# Shaping an antibody interface against a HigA antitoxin

The target is a HigA family addiction module antitoxin from Sphingomonadaceae, possibly a single domain of the protein. The site considered here is a stretch of short helices and loops that mixes charged and nonpolar side chains.

Target sequence: MLVTEFLEPERLTIEQLAGDIGVPPERVASVVEGAVPMDGELDLRLSRYFRLSEGFFLRLQNQYDLLEAKRALNGALDRIVPRAA

Starting antibody Fv, heavy and light chains: VH: EVQLVESGGGLVQPGGSLRLSCATSGYTFTNSIIHWMRQAPGKGLEWVAGIFPARGIISHNQRFMDRFTISVDKSTSTAYMQMNSLRAEDTAVYYCARYRFELIGGKLTLSGVWGQGTLVTVSS VL: DIQMTQSPSSLSASVGDRVTITCRASQDISNYLNWYQQKPGKAPKLLIYYTKKLQSGVPSRFSGSGSGTDYTLTISSLQPEDFATYYCQQANVYPYTFGQGTKVEIK

The two are predicted to dock like this:
């Protein structure tokens, strides 16, 4: 996501992005690789840099995490009866 | 082969100045960060500053900002550190190092290669 | 700045021993922790980045672990060429900071 939607179209390297937002490149690299989840500080720096709303990258991560959880659950949610309102 | 060679070290009196050079080869100079570190004799390591040559973006240890300035010359693939108002405590071996994240076999990896260092001695 | 404290300051061990070096950060560094090896008269060499990822060409007897503020470098079977001083370094925030070093001596 960050690579294909933000780094590649803008022709930004990890080092250049990290320098532009004032963090060590390790912070950006780890999120790009998926080894570390997005955090609030990095979201704020990235959303400011790309002129996006605060929380944009955290919301994308949440969407991805939900989709992956649904896939892993493989229909198990269907056995849960919603509580009556 | 990635190589970094520091030069410009030597003996200088307190209050003096030196300019260190870091000649690089074997990689694309503008797409990697060059860091400067130092190590006083028998002591541990300190990070001084880093520069991304393509944009001239500098990250600086504030302990050194007022006396040490780093720069690059892209045409010669060389990084520099100008050291002013030197003190005895600045006596150290100064290293430059190239750091870059690369995609190798679909996996993001870090490459970190150091030069052999140049000795700066500040002594009356 | 984040203070990095290594333990022990030095150790002596025999070839084949399991060696463990610890590194404690003054605050959470979220696994942004590198390990370096430095032999006398030589520049430091990056061994491990991001707590446990081995640099290319580093033998598998080296491993790293930890989280939060506490990190460990382990050499599973010490070899004669592992005589060196080892440093940890945090890469969570600028300025990068290093531990004071651990000297490993081969008996």
């Amino acid at each position: 996501m960050l690579v294909t939607e933000f780094l590649e179209p803008e022709r930004l390297t990890i080092e250049q992005l990290a320098g532009d937002i004032g963090v060590p490149p390790e912070r950006v690299a780890s999120v790009v690789e998926g080894a570390v989840p997005m955090d609030g500080e990095l979201d704020l720096r990235l959303s400011r840099y790309f002129r996006l709303s605060e929380g944009f990258f955290l919301r994308l991560q949440n969407q991805y995490d939900l989709l992956e959880a649904k896939r892993a659950l493989n229909g198990a949610l269907d056995r849960i009866v919603p509580r009556a309102a | 082969e990635v190589q970094l060679v520091e030069s410009g070290g030597g003996l200088v009196q307190p209050g003096g100045s030196l300019r260190l050079s870091c000649a690089t080869s074997g990689y694309t100079f503008t797409n990697s960060i060059i860091h400067w570190m130092r190590q006083a004799p028998g002591k541990g390591l300190e990070w001084v500053a880093g520069i991304f040559p393509a944009r001239g973006i500098i990250s600086h240890n504030q302990r050194f900002m007022d006396r040490f300035t780093i720069s690059v010359d892209k045409s010669t693939s060389t990084a520099y550190m100008q050291m002013n108002s030197l003190r005895a405590e600045d006596t150290a071996v100064y290293y430059c190092a190239r750091y870059r994240f690369e995609l190798i076999g679909g996996k993001l990896t870090l490459s970190g290669v150091w030069g052999q260092g140049t000795l700066v001695t500040v002594s009356s | 700045d984040i203070q990095m404290t290594q333990s022990p300051s030095s150790l002596s061990a025999s070839v084949g021993d399991r060696v463990t070096i610890t590194c404690r950060a003054s605050q959470d560094i979220s696994n942004y922790l590198n390990w370096y090896q430095q032999k006398p008269g030589k520049a430091p060499k990056l061994l491990i980045y991001y707590t446990k990822k081995l640099q290319s060409g580093v033998p598998s007897r080296f491993s790293g672990s930890g989280s939060g503020t506490d990190y460990t470098l382990t050499i599973s079977s010490l070899q004669p060429e592992d005589f060196a001083t080892y440093y940890c370094q945090q890469a969570n925030v600028y300025p990068y900071t290093f531990g004071q070093g651990t000297k490993v001596e081969i008996k």

Residues are numbered sequentially along each chain, not by an antibody scheme. Binder residues are marked heavy or light, and all others belong to the target. Every structure and binding effect here is computed, not measured.

## CDR-L3 and the surrounding loops

The starting design, the current lead at the outset, has no reliable modelled pose, so its contacts are unknown. What impact does light A91Y/Y94F, in CDR-L3, have on binding strength?

Prediction: Binding strength decreases. The mutant also lacks a reliable pose, so contacts cannot explain the loss.

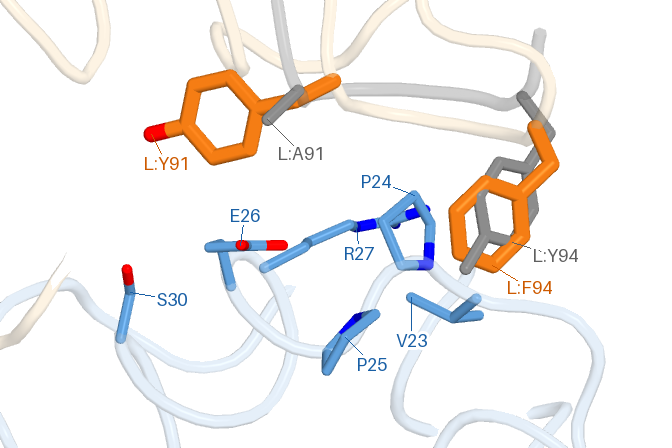
Light A91Y/Y94F near target P24, E26 and R27, with old side chains in gray, new ones in orange and target residues in blue. The close-ups each come from a single predicted structure, whose polar contacts are dashed; the text follows the consensus of the predictions, so the two can differ.

Heavy R100E/F101W reverses a charge and enlarges a ring in CDR-H3. Is this mutant likely to gain or lose affinity?

Prediction: It is likely to lose affinity. Its placement is uncertain, and neither substitution can be singled out.

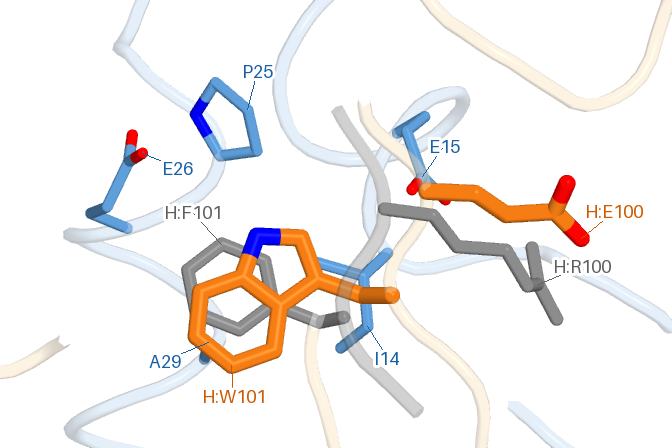
Heavy R100E/F101W near target I14, E15, P25 and E26.

Light A91Q/Y96L adds an amide and removes an aromatic ring in CDR-L3. Which direction does binding move?

Prediction: Downward. No dependable pose emerges to suggest why.

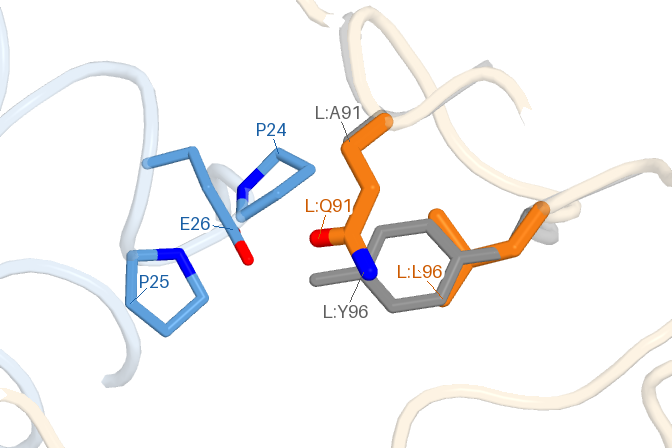
Light A91Q/Y96L near target P24, P25 and E26.

Heavy R100Y with light Y96F removes a charge from CDR-H3 and a hydroxyl from CDR-L3. Claim: this mutant and the current lead bind about equally. True or false?

Prediction: False; the mutant binds worse. Its contacts remain undefined.

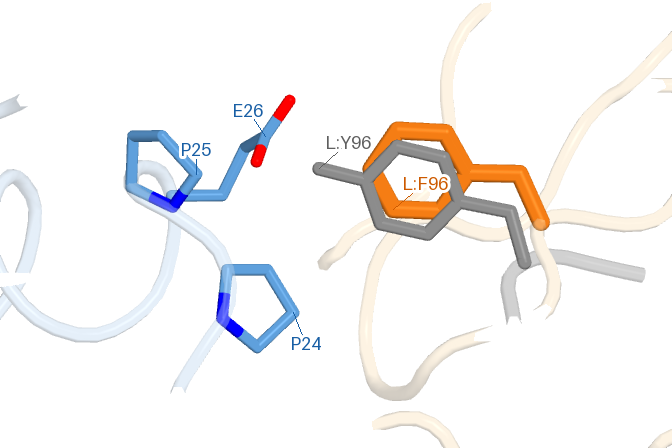
Light Y96F near target P24, P25 and E26.

Light N92L/Y96I puts aliphatic side chains into CDR-L3. What is the consequence for binding?

Prediction: None. The mutant fares about the same and still has no settled orientation, so it is not kept.

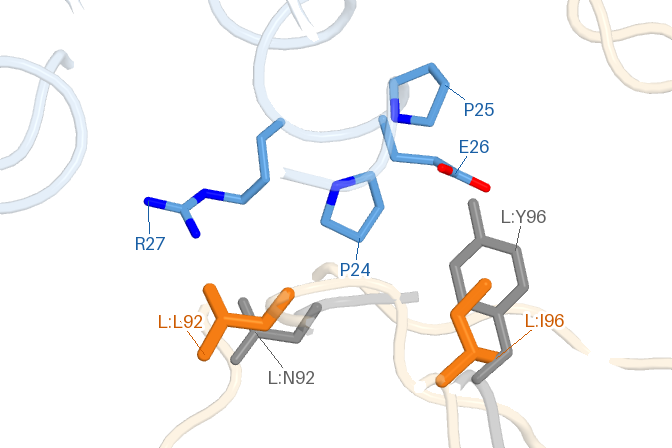
Light N92L/Y96I near target P24, P25, E26 and R27.

Light Y32K/Y94Q replaces tyrosines in CDR-L1 and CDR-L3 with flexible, polar side chains. How is binding strength affected?

Prediction: It decreases. Without a trustworthy pose, the cause stays open.

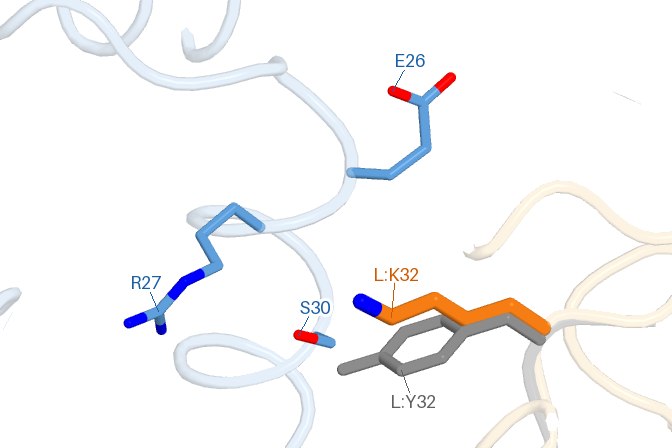
Light Y32K near target E26, R27 and S30, with the old binder superimposed on the new pose.

Heavy R55Y with light Y96S adds a ring to CDR-H2 and takes one from CDR-L3. Is affinity likely to rise or fall?

Prediction: It is likely to fall, again with no firm contacts to interpret. The starting design remains the current lead.

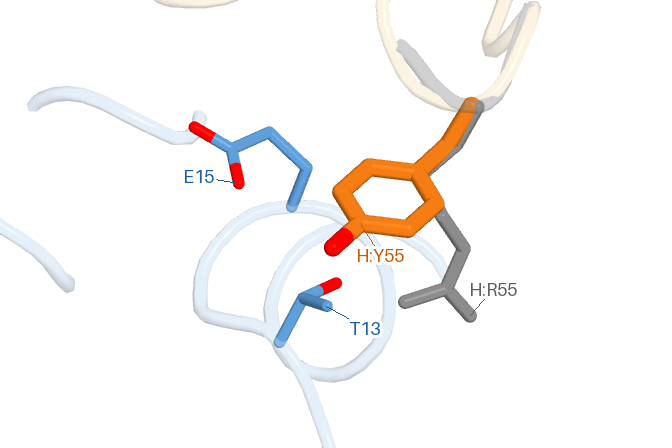
Heavy R55Y near target T13 and E15, with the old binder superimposed on the new pose.

Heavy F52L with light Y32H shrinks aromatic residues in CDR-H2 and CDR-L1, neither of which has known contacts. Which way does binding move?

Prediction: Sharply upward, and this mutant becomes the current lead. A defined pose appears, with heavy L52 resting against E15 and Q16. Light H32 lies against E26, R27 and S30, and hydrogen bonds to S30 and the E26 backbone. The compact imidazole may reach these polar partners where tyrosine would crowd them, while leucine may fit better along the carbon stems of E15 and Q16. Either substitution, or both, could drive the gain.

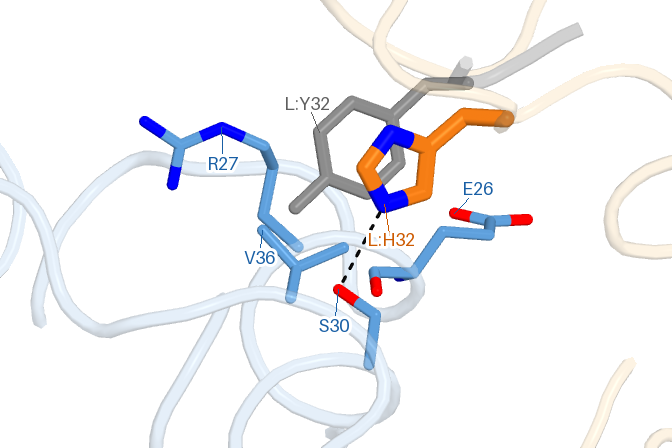
Light Y32H near target E26, R27, S30 and V36.

## CDR-H3 and the surface from I14 to E33

Heavy R100 forms a salt bridge with E15. Heavy F101 covers I14, P25, E26 and A29, and its backbone hydrogen bonds to E15. Claim: heavy R100K/F101K binds about as well as the current lead. True or false?

Prediction: False; the mutant binds far worse and no longer holds a reliable pose. Lysine keeps the charge at heavy 100, but at heavy 101 it would bring a charge onto a largely nonpolar patch. That is a plausible cause, although losing arginine's hydrogen bonding geometry may also matter.

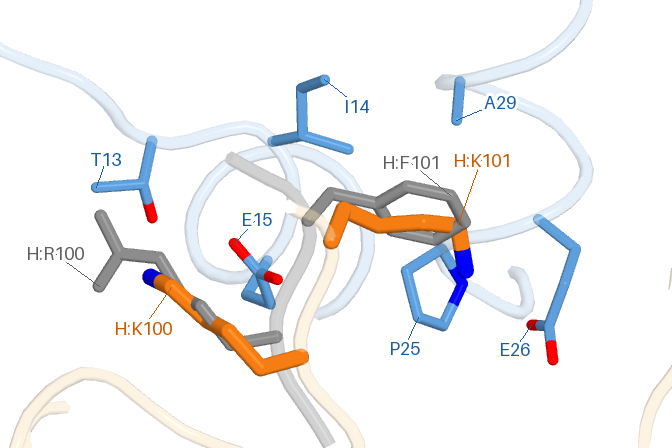
Heavy R100K/F101K near target I14, E15, P25, E26 and A29.

Heavy L108 touches I14, A29, V32 and E33, with a backbone hydrogen bond to E33, and light Y94 leans on P24. What verdict describes the binding consequence of heavy L108I with light Y94D?

Prediction: Decline. Heavy I108 retains V32, E33 and the backbone bond but loses I14 and A29, while light D94 finds no lasting partner. Light H32 also loses its hydrogen bonds and its packing against S30. Poorer nonpolar contact may shift the whole binder, and the mutant is set aside.

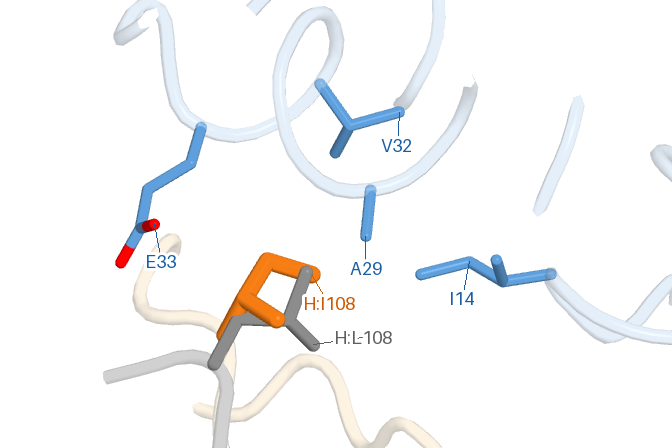
Heavy L108I near target I14, A29, V32 and E33.

## The edges at D20 and R27

Heavy I57, in CDR-H2, sits against G19 and D20, while light V93, in CDR-L3, only grazes P24. What does heavy I57S with light V93D do to binding strength?

Prediction: Binding strength increases, and both substitutions are carried forward. Light D93 forms a salt bridge with R27, and heavy S57 makes only faint contact with G19 and D20. The new charge pair may help, as may removing a greasy side chain from beside acidic D20. Their effects cannot be separated here.

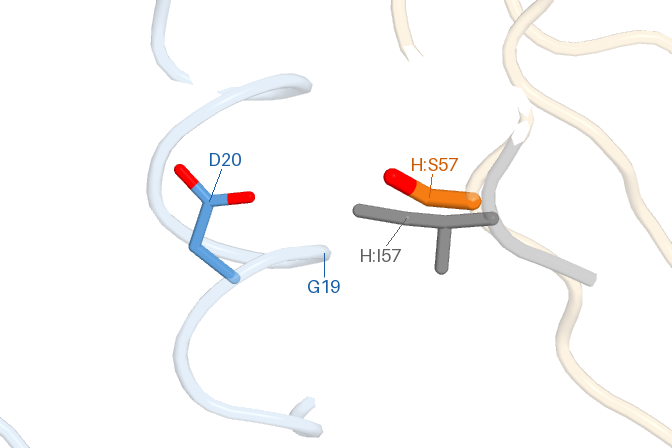
Heavy I57S near target G19 and D20.

## Around E15, E33 and the rim

Heavy I33, in CDR-H1, contacts E15 and P25. Heavy L108 now touches I14, A29 and E33, keeping its backbone bond to E33. Is heavy I33W/L108T likely to gain or lose affinity?

Prediction: It is likely to gain affinity, and it becomes the current lead. Heavy W33 keeps the old contacts, extends to G19 and hydrogen bonds to the E15 backbone. Heavy T108 gives up I14 but retains A29 and the backbone bond, and adds a side-chain hydrogen bond to E33. Heavy S57, L103 and K107 also settle against G19, V32 and E33, respectively. Both new side chains combine a packing surface with a hydrogen bond donor, which probably suits this partly acidic, partly nonpolar face.

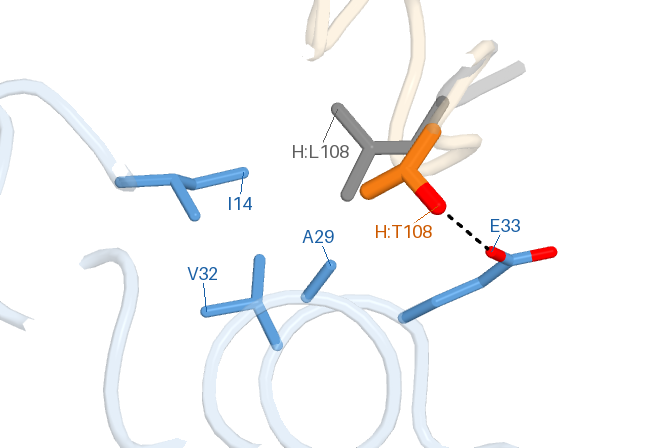
Heavy L108T near target I14, A29, V32 and E33.

With heavy S57 against G19 and heavy K107 of CDR-H3 against E33, which direction does binding move with heavy S57T/K107R?

Prediction: Nowhere; it stays roughly flat, and the current lead stands. Heavy T57 still meets G19, while heavy R107 only brushes E33. Both substitutions are conservative, which may explain the tolerance.

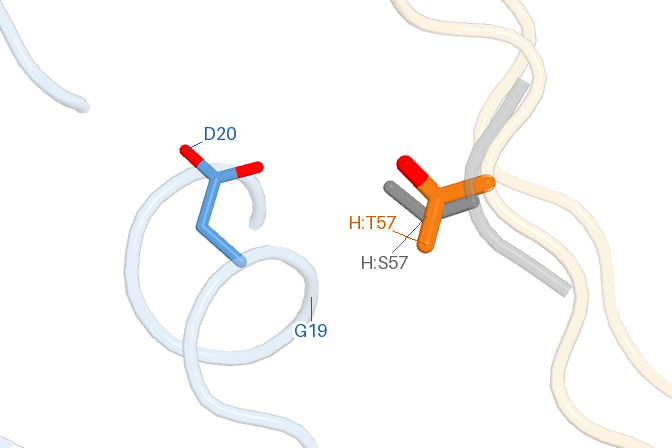
Heavy S57T near target G19 and D20.

Heavy W33 spans E15, G19 and P25 and bonds to the E15 backbone, while heavy F101 covers I14, P25, E26 and A29. Claim: heavy W33Y/F101I and the current lead bind about equally. True or false?

Prediction: True, about equally, so the mutant is not adopted. Heavy Y33 keeps E15 and P25 but loses G19 and the hydrogen bond. Heavy I101 keeps I14, P25, A29 and the backbone bond to E15. The heavy R100 salt bridge disappears, as does packing of light Y96 against E26. Preserved nonpolar coverage may be enough, though the contacts do not explain why these losses cost so little.

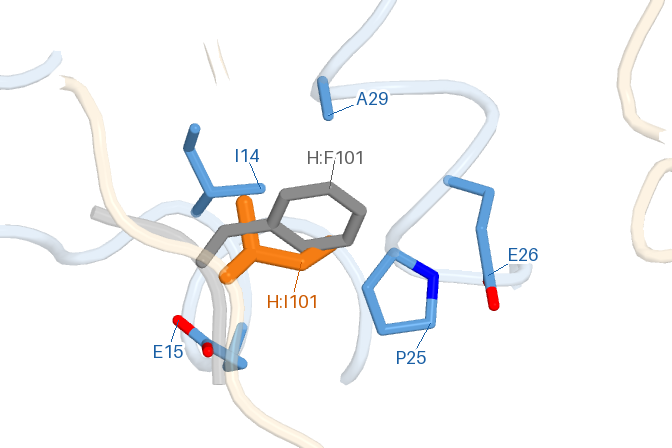
Heavy F101I near target I14, E15, P25, E26 and A29.

Heavy G106, in CDR-H3, hardly reaches E33, and light D93 pairs with R27. What is the binding consequence of heavy G106S with light D93Y?

Prediction: None. Binding is about the same, and the current lead stays. Heavy S106 remains marginal, and light Y93 trades the salt bridge for glancing contact with P24, R27 and E41. Heavy K107 packing and the heavy T108 backbone bond, both involving E33, are also lost. The R27 salt bridge therefore seems dispensable in this setting.

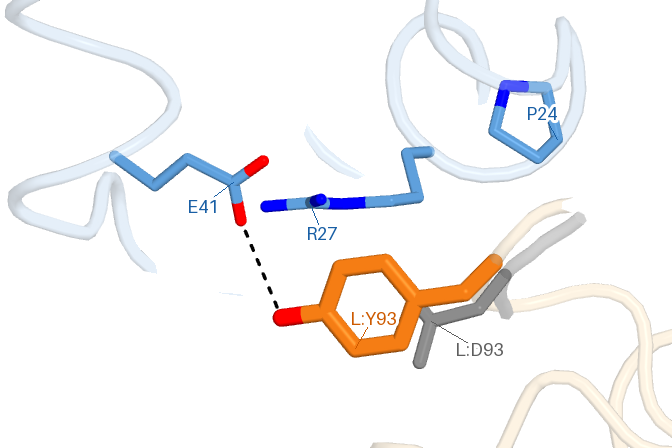
Light D93Y near target P24, R27 and E41.

## The whole interface

The best design carries heavy I33W/F52L/I57S/L108T and light Y32H/V93D. It is predicted to bind far better than the start, with moderate confidence in the modelled interface.

Final sequence: VH: EVQLVESGGGLVQPGGSLRLSCATSGYTFTNSWIHWMRQAPGKGLEWVAGILPARGSISHNQRFMDRFTISVDKSTSTAYMQMNSLRAEDTAVYYCARYRFELIGGKTTLSGVWGQGTLVTVSS VL: DIQMTQSPSSLSASVGDRVTITCRASQDISNHLNWYQQKPGKAPKLLIYYTKKLQSGVPSRFSGSGSGTDYTLTISSLQPEDFATYYCQQANDYPYTFGQGTKVEIK

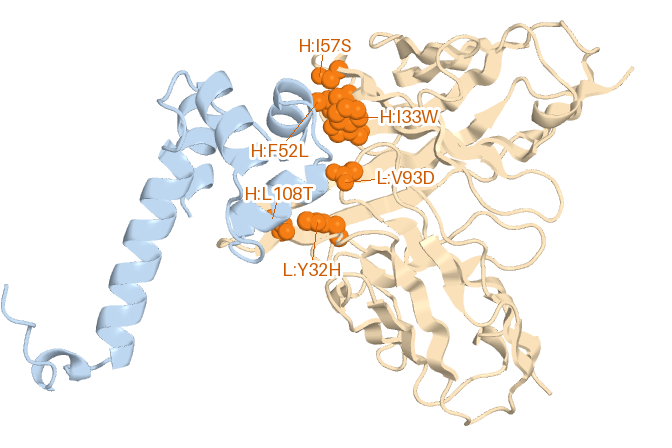
The final complex, with the target in pale blue, the binder in pale orange and side chains that differ from the start as orange spheres.

The predictions favor nonpolar cover over I14, P25 and A29, surrounded by polar partners. Heavy 101 supplies that cover with phenylalanine, and isoleucine appears tolerated. Leucine at heavy 52 together with histidine at light 32 brings the largest predicted gain, engaging E15, Q16, E26 and S30. An aromatic residue at heavy 33, over E15 and P25, is favored alongside threonine at heavy 108, which bonds to E33.

Complementary charges line the modelled rim: heavy R55 with D20, heavy R100 with E15, light K53 with E33 and light D93 with R27. Those at E15 and R27 can each be lost with little predicted change. Heavy 57 accepts a small hydroxyl side chain, and light Y94 and Y96 rest against P24.

On the evidence of paired substitutions, the predictions disfavor lysines at heavy 100 and 101, and isoleucine at heavy 108 combined with aspartate at light 94. Both cases suggest keeping charge off the nonpolar surface around P24 and P25.